Editing a nanobody against the thioredoxin-like protein YosR

The target is the SPBc2 prophage-derived thioredoxin-like protein YosR: MKVQVLTTPGCSTCNTLEKMLEKLGIHYDLIDVTEEPEFLEKYPIFTAPGLVIDDKLEFVGIPKLVELEKKLSK

The starting binder is a nanobody of 120 residues: QLQLVESGGGLVQAGGSMRLSCAASGTLSNIIFGWHRQAPGKQRELVARIINTVTEYDDSVKGRFTISRDNTKNTVYLQMNSLKVEDTAVYYCAAIDPIYFLIGGEYKYWGQGTQVTVSS

The predicted pose of the binder on its target:
């Protein structure tokens, strides 16, 4: 399972999502879209963070824990 | 450089419909387009924006307005239905690079505006 967090510099809500993933024991990559703009072309978002799971944008912003656990169990 | 030209405004009765067009020139891949409006004595406000197929709307226009894009004509549209007198404003088309938008940047490219007047 490949988990990527689309982030921008100084994004406090991104830090919140990172902490949620860490508490769940999920390994993830941080993708700073200002450094890697091709990710924003593939996964358009109007606000950070974006949560990409197995090459699909599953959430924008902070998901509810129940919905996040359900998506990650697959 | 990106140039934007609006058209389609005018006078319409409340409850009526109108479609605005924003013709764009220049390279358009992966650009956020937005429609904004400014009523007399008020600040300019967002109406709708689009990137690829993803859209967002101000709550005051949800269900009544639809933003769309025709890539073959390099044109962005705003379909306005169930128009109200409070929709009266100058409507502007605007564009911004998605990265600059995400880091809090201001819209860089603006059209000249088109007047929409809704009479009761």
């Amino acid at each position: 399972m490949k988990v990527q967090v689309l982030t921008t510099p100084g994004c406090s809500t991104c830090n919140t999502l990172e902490k949620m993933l860490e508490k769940l024991g999920i390994h993830y990559d941080l993708i700073d879209v200002t450094e890697e703009p091709e990710f924003l072309e593939k996964y358009p978002i109007f606000t950070a963070p974006g949560l990409v799971i197995d090459d699909k944008l599953e959430f924008v912003g902070i998901p509810k824990l129940v919905e996040l656990e359900k998506k990650l169990s697959k | 450089q990106l140039q934007l030209v609006e058209s389609g405004g005018g006078l319409v009765q409340a409850g009526g419909s109108m479609r605005l067009s924003c013709a764009a020139s220049g390279t358009l891949s992966n650009i956020i387009f937005g429609w904004h409006r400014q009523a007399p004595g008020k600040q300019r406000e967002l109406v709708a924006r689009i990137i690829n197929t993803v859209t967002e709307y101000d709550d005051s226009v949800k269900g009544r307005f639809t933003i769309s894009r025709d890539n073959t004509k390099n044109t962005v549209y705003l379909q306005m239905n169930s128009l109200k007198v409070e929709d009266t404003a100058v409507y502007y088309c605007a564009a911004i690079d998605p990265i600059y938008f995400l880091i809090g940047g201001e819209y860089k490219y603006w059209g000249q505006g088109t007047q929409v007047t809704v009479s009761s």

The site on the target combines helix residues P37, L40 and E41 with loop residues that include T8, V33, T34 and the stretch from P44 to A48. In the starting complex, all three of the nanobody's binding loops, CDR1, CDR2 and CDR3, meet the aromatic ring of target F46.

Every structure and outcome here comes from computation, and none from measurement. Residues are numbered sequentially along each chain, not by an antibody scheme. Each candidate makes its edits to the baseline, the best binder so far.

1. Binder N30 in CDR1 rests against target E41, and binder I50 in CDR2 grazes target F46. If we make N30→E and I50→M, do we lose affinity? Yes, predicted affinity falls, and the starting design remains the baseline. No reliable pose emerges. A glutamate beside target E41 could bring charge repulsion, but the methionine may also contribute.

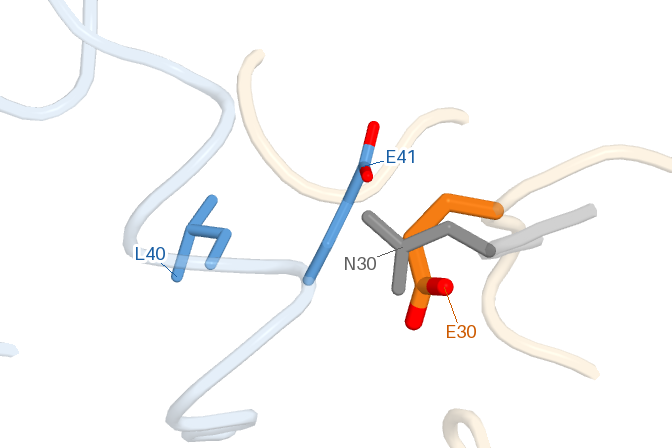
N30→E is shown with target L40 and E41, with the old side chain in gray, the new one in orange and the target residues in blue. Throughout, dashed lines are the polar contacts of just the one model drawn; only those that persist from model to model count as bonds in the text.

2. What is the expected outcome of E56→Y and I103→Y, which replace a CDR2 contact with target F46 and a CDR3 contact with target T8? Binding is probably unchanged, so neither edit is kept. The binder takes a different pose, with its Y56 just brushing target E41 and its Y103 lying against target F46 and T47. A similar outcome can therefore conceal a different interface.

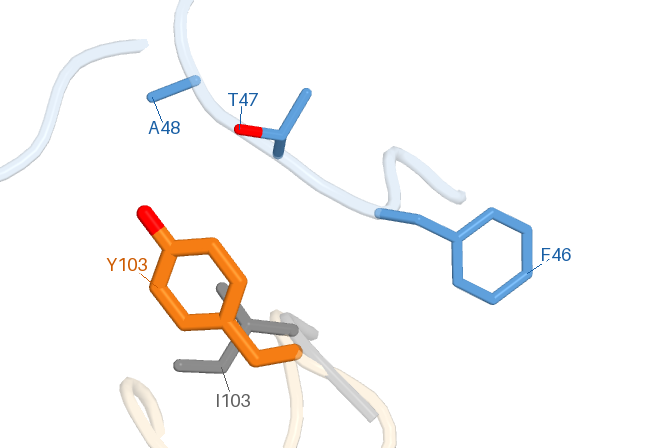
I103→Y is shown with target F46, T47 and A48, with the old binder laid onto the new pose.

3. In CDR3, P98 touches target L40, and I99 touches target T34 and P37. After P98→W and I99→K, does the binder attach better than before? No, it is predicted to attach far less well, and the baseline stands. Its placement is uncertain. Losing proline's rigidity may reshape the loop, while lysine brings a charge to a largely nonpolar patch, and either could be responsible.

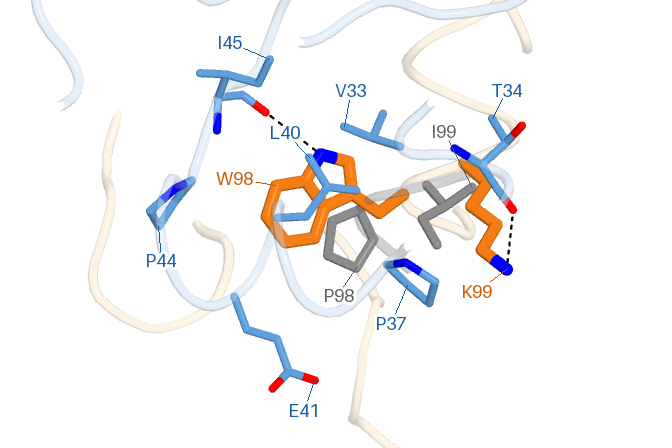
P98→W and I99→K are shown with target residues including T34, P37 and L40.

4. Binder L102 in CDR3 nestles among target T8, L40, I45, F46 and T47. Is binding enhanced by L102→G? No, predicted binding is greatly diminished, and leucine stays. The candidate has no dependable pose. Glycine removes the whole side chain and loosens the backbone, so the likely cause is the loss of a central hydrophobic anchor.

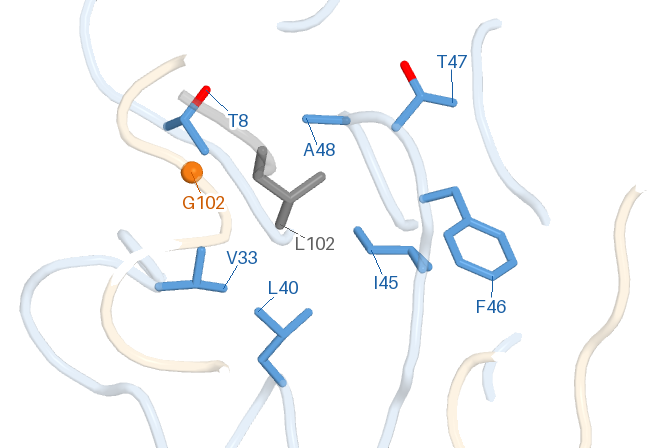
L102→G is laid onto the earlier pose, among target residues including T8, L40, I45, F46 and T47.

5. With E56→R, at a contact with target F46, and I99→A, at a contact with target T34 and P37, does the binder become less sticky? Yes, it is predicted to be less sticky, and both edits are dropped. The new contacts cannot be read with confidence. Alanine may be too short to cover its patch, although the charge reversal at position 56 could matter as much.

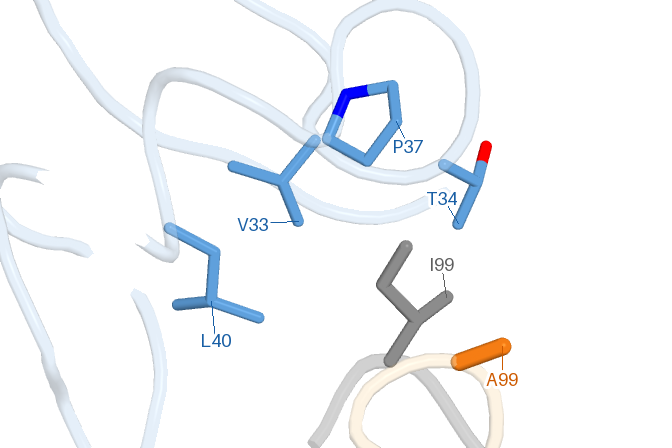
I99→A is laid onto the earlier pose, beside target V33, T34, P37 and L40.

6. If we make only I99→L, where the isoleucine meets target T34 and P37, do we lose affinity? Yes, computed affinity falls, and the baseline is unchanged. No convincing pose is found. Leucine matches isoleucine in size but branches one carbon farther from the backbone, which suggests that shape matters here as well as greasiness.

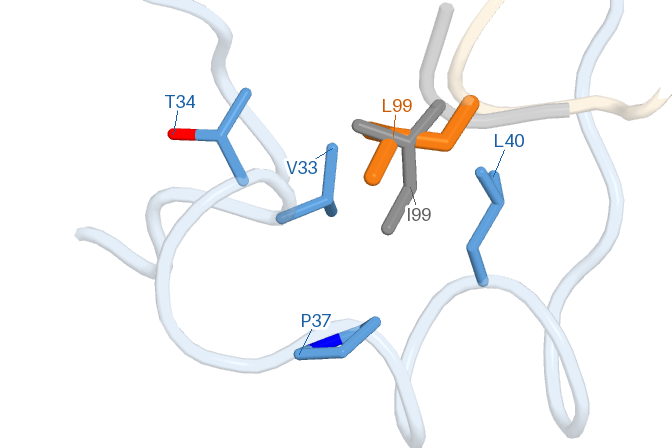
I99→L is shown with target V33, T34, P37 and L40.

7. In CDR2, I51 lies against target P44 and F46, and E56 against target F46. What is the expected outcome of I51→F with E56→F? Binding is probably about the same, so the pair is not adopted. Both rings keep the old contacts, binder F51 adds target L40, and binder I99 now reaches target V33 and L40. The extra contacts bring no evident benefit, though the two edits could be offsetting each other.

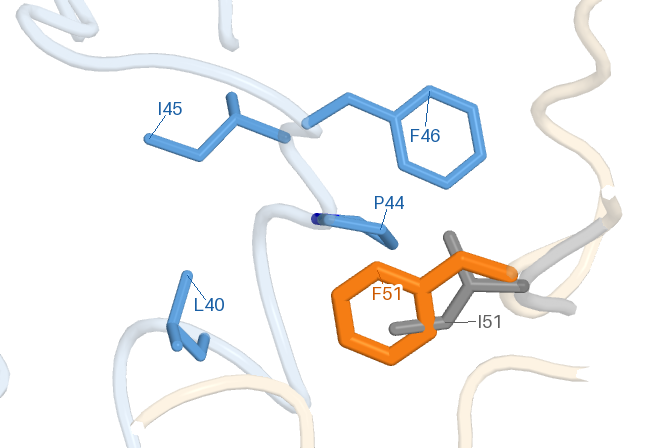
I51→F is shown with target L40, P44, I45 and F46.

8. Binder E56 touches target F46, while binder L102 sits among target T8, L40, I45, F46 and T47. Could you say whether the binder attaches better after E56→I and L102→Y? No, it is modelled as attaching far less well, and the baseline holds. The pose is unresolved. Tyrosine's large ring and polar hydroxyl may not fit where leucine does, but the edit at position 56 cannot be excluded as a cause.

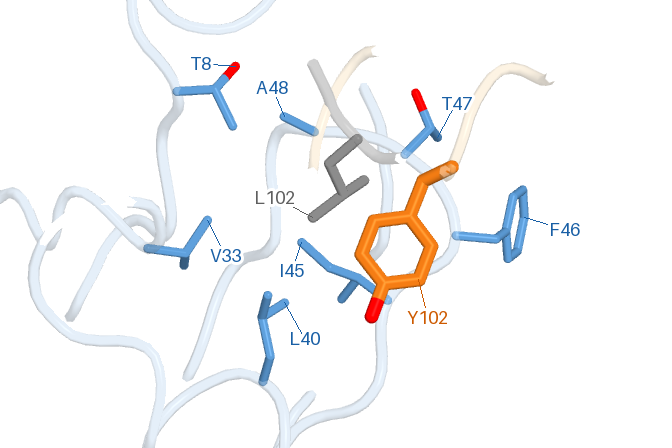
L102→Y is shown among target residues including T8, L40, I45, F46 and T47.

9. Is binding enhanced by N30→D, next to target E41, together with R49→G, where the CDR2 arginine leans on target F46? No, predicted binding is diminished, and neither edit carries forward. There is no trustworthy pose. As in the first candidate, an acid may be repelled by target E41, and removing the arginine may also uncover part of the target's ring.

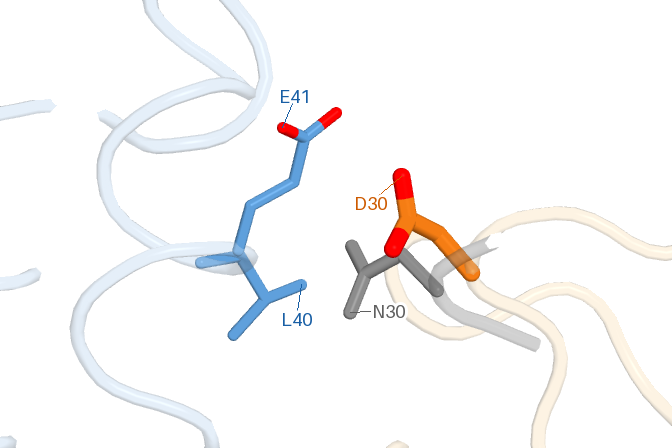
N30→D is shown with target L40 and E41.

10. With I99→V, which trims the side chain facing target T34 and P37, does the binder become less sticky? No, it is predicted to become stickier, and this candidate becomes the baseline. Valine touches the same two target residues, so the contacts alone do not explain the gain. It keeps isoleucine's branch next to the backbone with one carbon fewer, and may fit more comfortably.

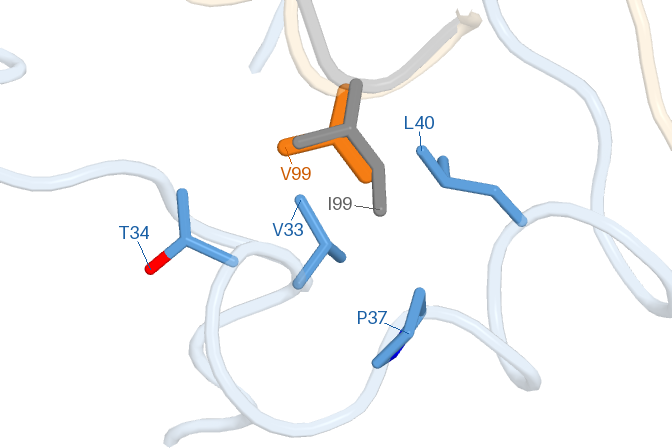
I99→V is shown with target V33, T34, P37 and L40.

11. Binder I51 meets target P44 and F46, and binder I103 meets target T8. If we make I51→L and I103→L, do we lose affinity? No, we gain predicted affinity, and both edits join V99 in the baseline. L51 keeps the same partners, while L103 touches target T34 as well as T8. That broader packing may help, but neither leucine is tested alone.

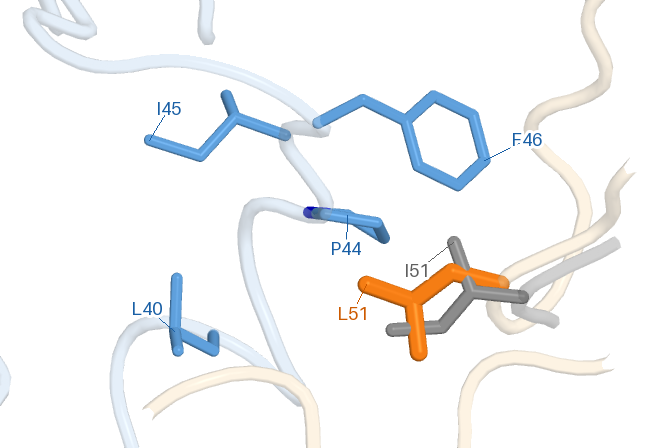
I51→L is shown with target L40, P44, I45 and F46.

12. What is the expected outcome of E56→F by itself, replacing the glutamate that lies against target F46? Binding is probably much diminished, so glutamate stays. The new ring still touches target F46, and the contacts do not account for the drop. The same edit came with no net cost alongside I51→F in an earlier baseline, so its effect may depend on the surrounding residues.

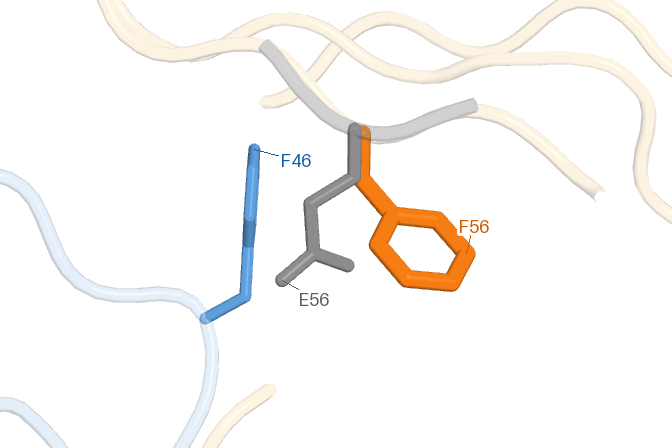
E56→F is shown with target F46.

13. Binder F101 in CDR3 presses against target F46. After F101→R, does the binder attach better? No, it is expected to attach less well, and the edit is discarded. Arginine finds no lasting contact with the target, and binder L102 loses its own contact with target F46. The phenylalanine probably both supplies nonpolar packing and helps position its neighbour.

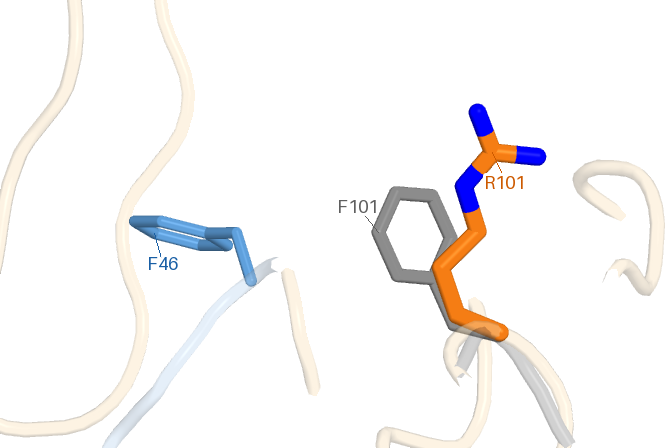
F101→R is shown with target F46.

14. In CDR1, N30 touches target E41 and I32 touches target F46. Is binding enhanced by N30→G with I32→V? No, modelled binding is diminished, and the baseline stays. G30 hardly reaches target E41, while V32 still meets target F46. Both edits shrink a side chain, so thinner packing is a plausible cause, as is added flexibility from glycine.

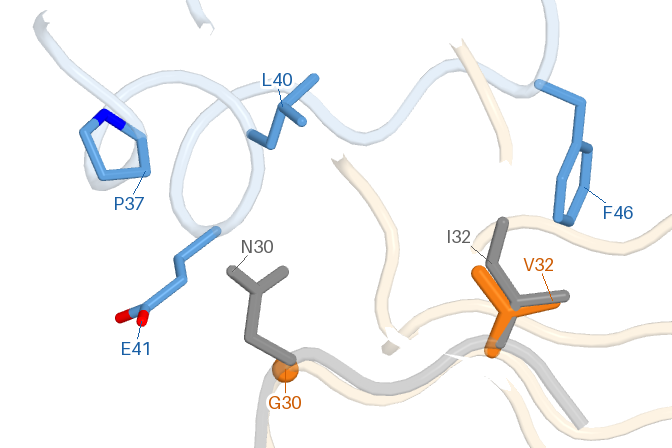
N30→G and I32→V are shown with target P37, L40, E41 and F46.

15. Binder I50 only skims target F46, whereas binder L51 sits against target P44 and F46. With I50→P and L51→E, does the binder become less sticky? Yes, it is predicted to be far less sticky, and both edits are left behind. The binder cannot be placed reliably. Proline may distort the strand leading into the loop, and glutamate would put a charge against two nonpolar rings.

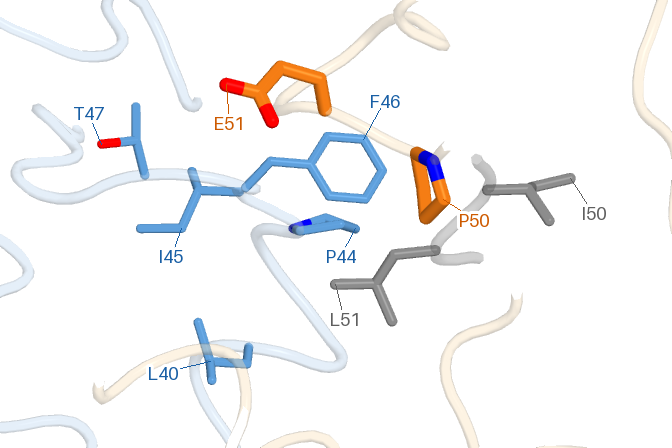
I50→P and L51→E are laid onto the earlier pose, beside target L40, P44, I45, F46 and T47.

16. If we make V99→L, lengthening the side chain that touches target T34 and P37, do we lose affinity? Yes, predicted affinity falls, and valine is retained. Leucine contacts target V33, T34 and L40 but leaves P37, while binder P98 regains a contact with target L40. Leucine has now fared worse than both isoleucine and valine, supporting the idea that this position prefers a branch next to the backbone.

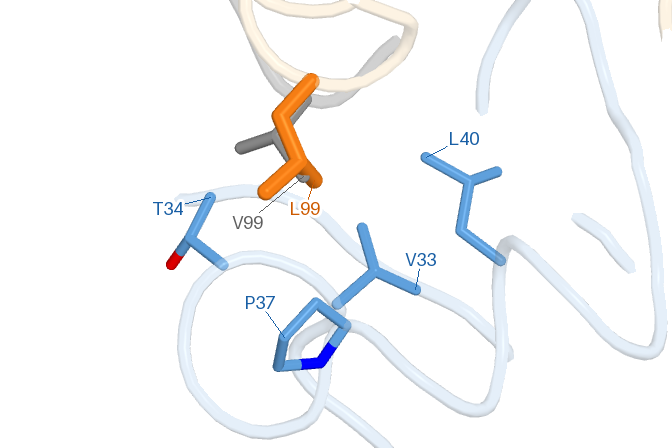
V99→L is shown with target V33, T34, P37 and L40.

17. In the baseline, V54 of CDR2 touches target P44 and F46. Could you say whether the binder attaches better after V54→A? Yes, it is predicted to attach better, and alanine enters the baseline. It keeps both contacts, and here too binder P98 picks up target L40. A smaller side chain may let the binder settle more easily, though the contacts do not establish this.

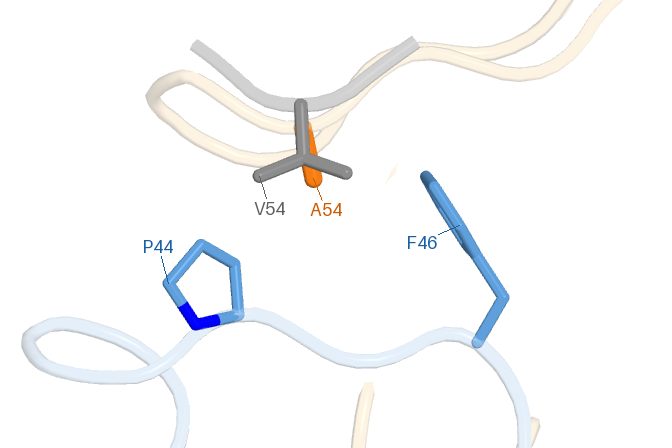
V54→A is shown with target P44 and F46.

18. Is binding enhanced by F101→Y, which adds a hydroxyl to the binder ring resting on target F46? No, computed binding is diminished, and phenylalanine stays. Tyrosine makes only glancing contact with target F46. Its hydroxyl may need room or water that this spot cannot offer, and the arginine result likewise suggests a preference for a nonpolar side chain.

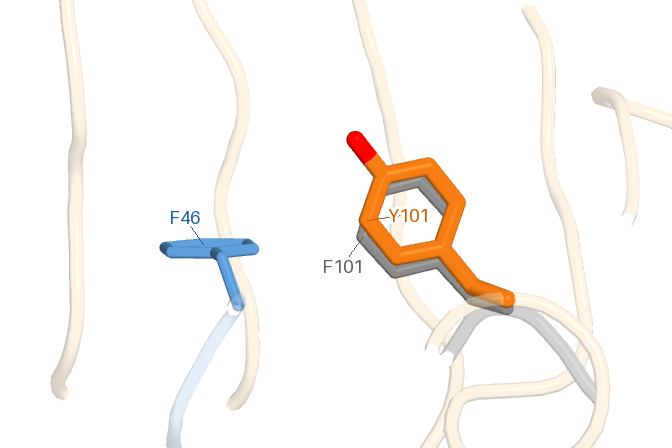
F101→Y is shown with target F46.

The best design carries I51→L, V54→A, I99→V and I103→L, and is predicted to bind far better than the start, with a confidently modelled interface: QLQLVESGGGLVQAGGSMRLSCAASGTLSNIIFGWHRQAPGKQRELVARILNTATEYDDSVKGRFTISRDNTKNTVYLQMNSLKVEDTAVYYCAAIDPVYFLLGGEYKYWGQGTQVTVSS

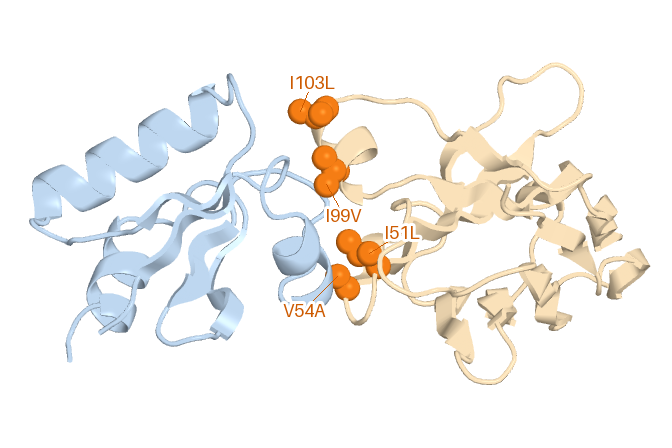
The whole final complex is shown with the target in pale blue, the binder in pale orange and the side chains that differ from the start as orange spheres.

What does this target want from a binder? The predictions favor closely fitted, mostly nonpolar packing around target F46 and the nearby P44, L40, P37 and T34. In CDR3, they favor leucine at 102 as the anchor, phenylalanine at 101 against target F46, and compact valine at 99 against target T34 and P37. In CDR2, alanine is preferred to valine at 54. Leucines at binder positions 51 and 103 are favored as a pair.

Around this core, binder I32, R49 and E56 help enclose target F46, binder P98 meets target L40, and binder N30 meets target E41. Binder N52 forms a hydrogen bond to the backbone of target E41, although no edit tests its value.

The predictions argue against glycine at binder position 102, arginine or tyrosine at 101, leucine at 99, and phenylalanine alone at 56. Less certainly, because these edits came in pairs, they disfavor acids at 30, charges at 51 or 99, proline at 50 and tyrosine at 102. Overall, they favor small adjustments to hydrophobic shape over added bulk, even when the larger side chain touches more of the target.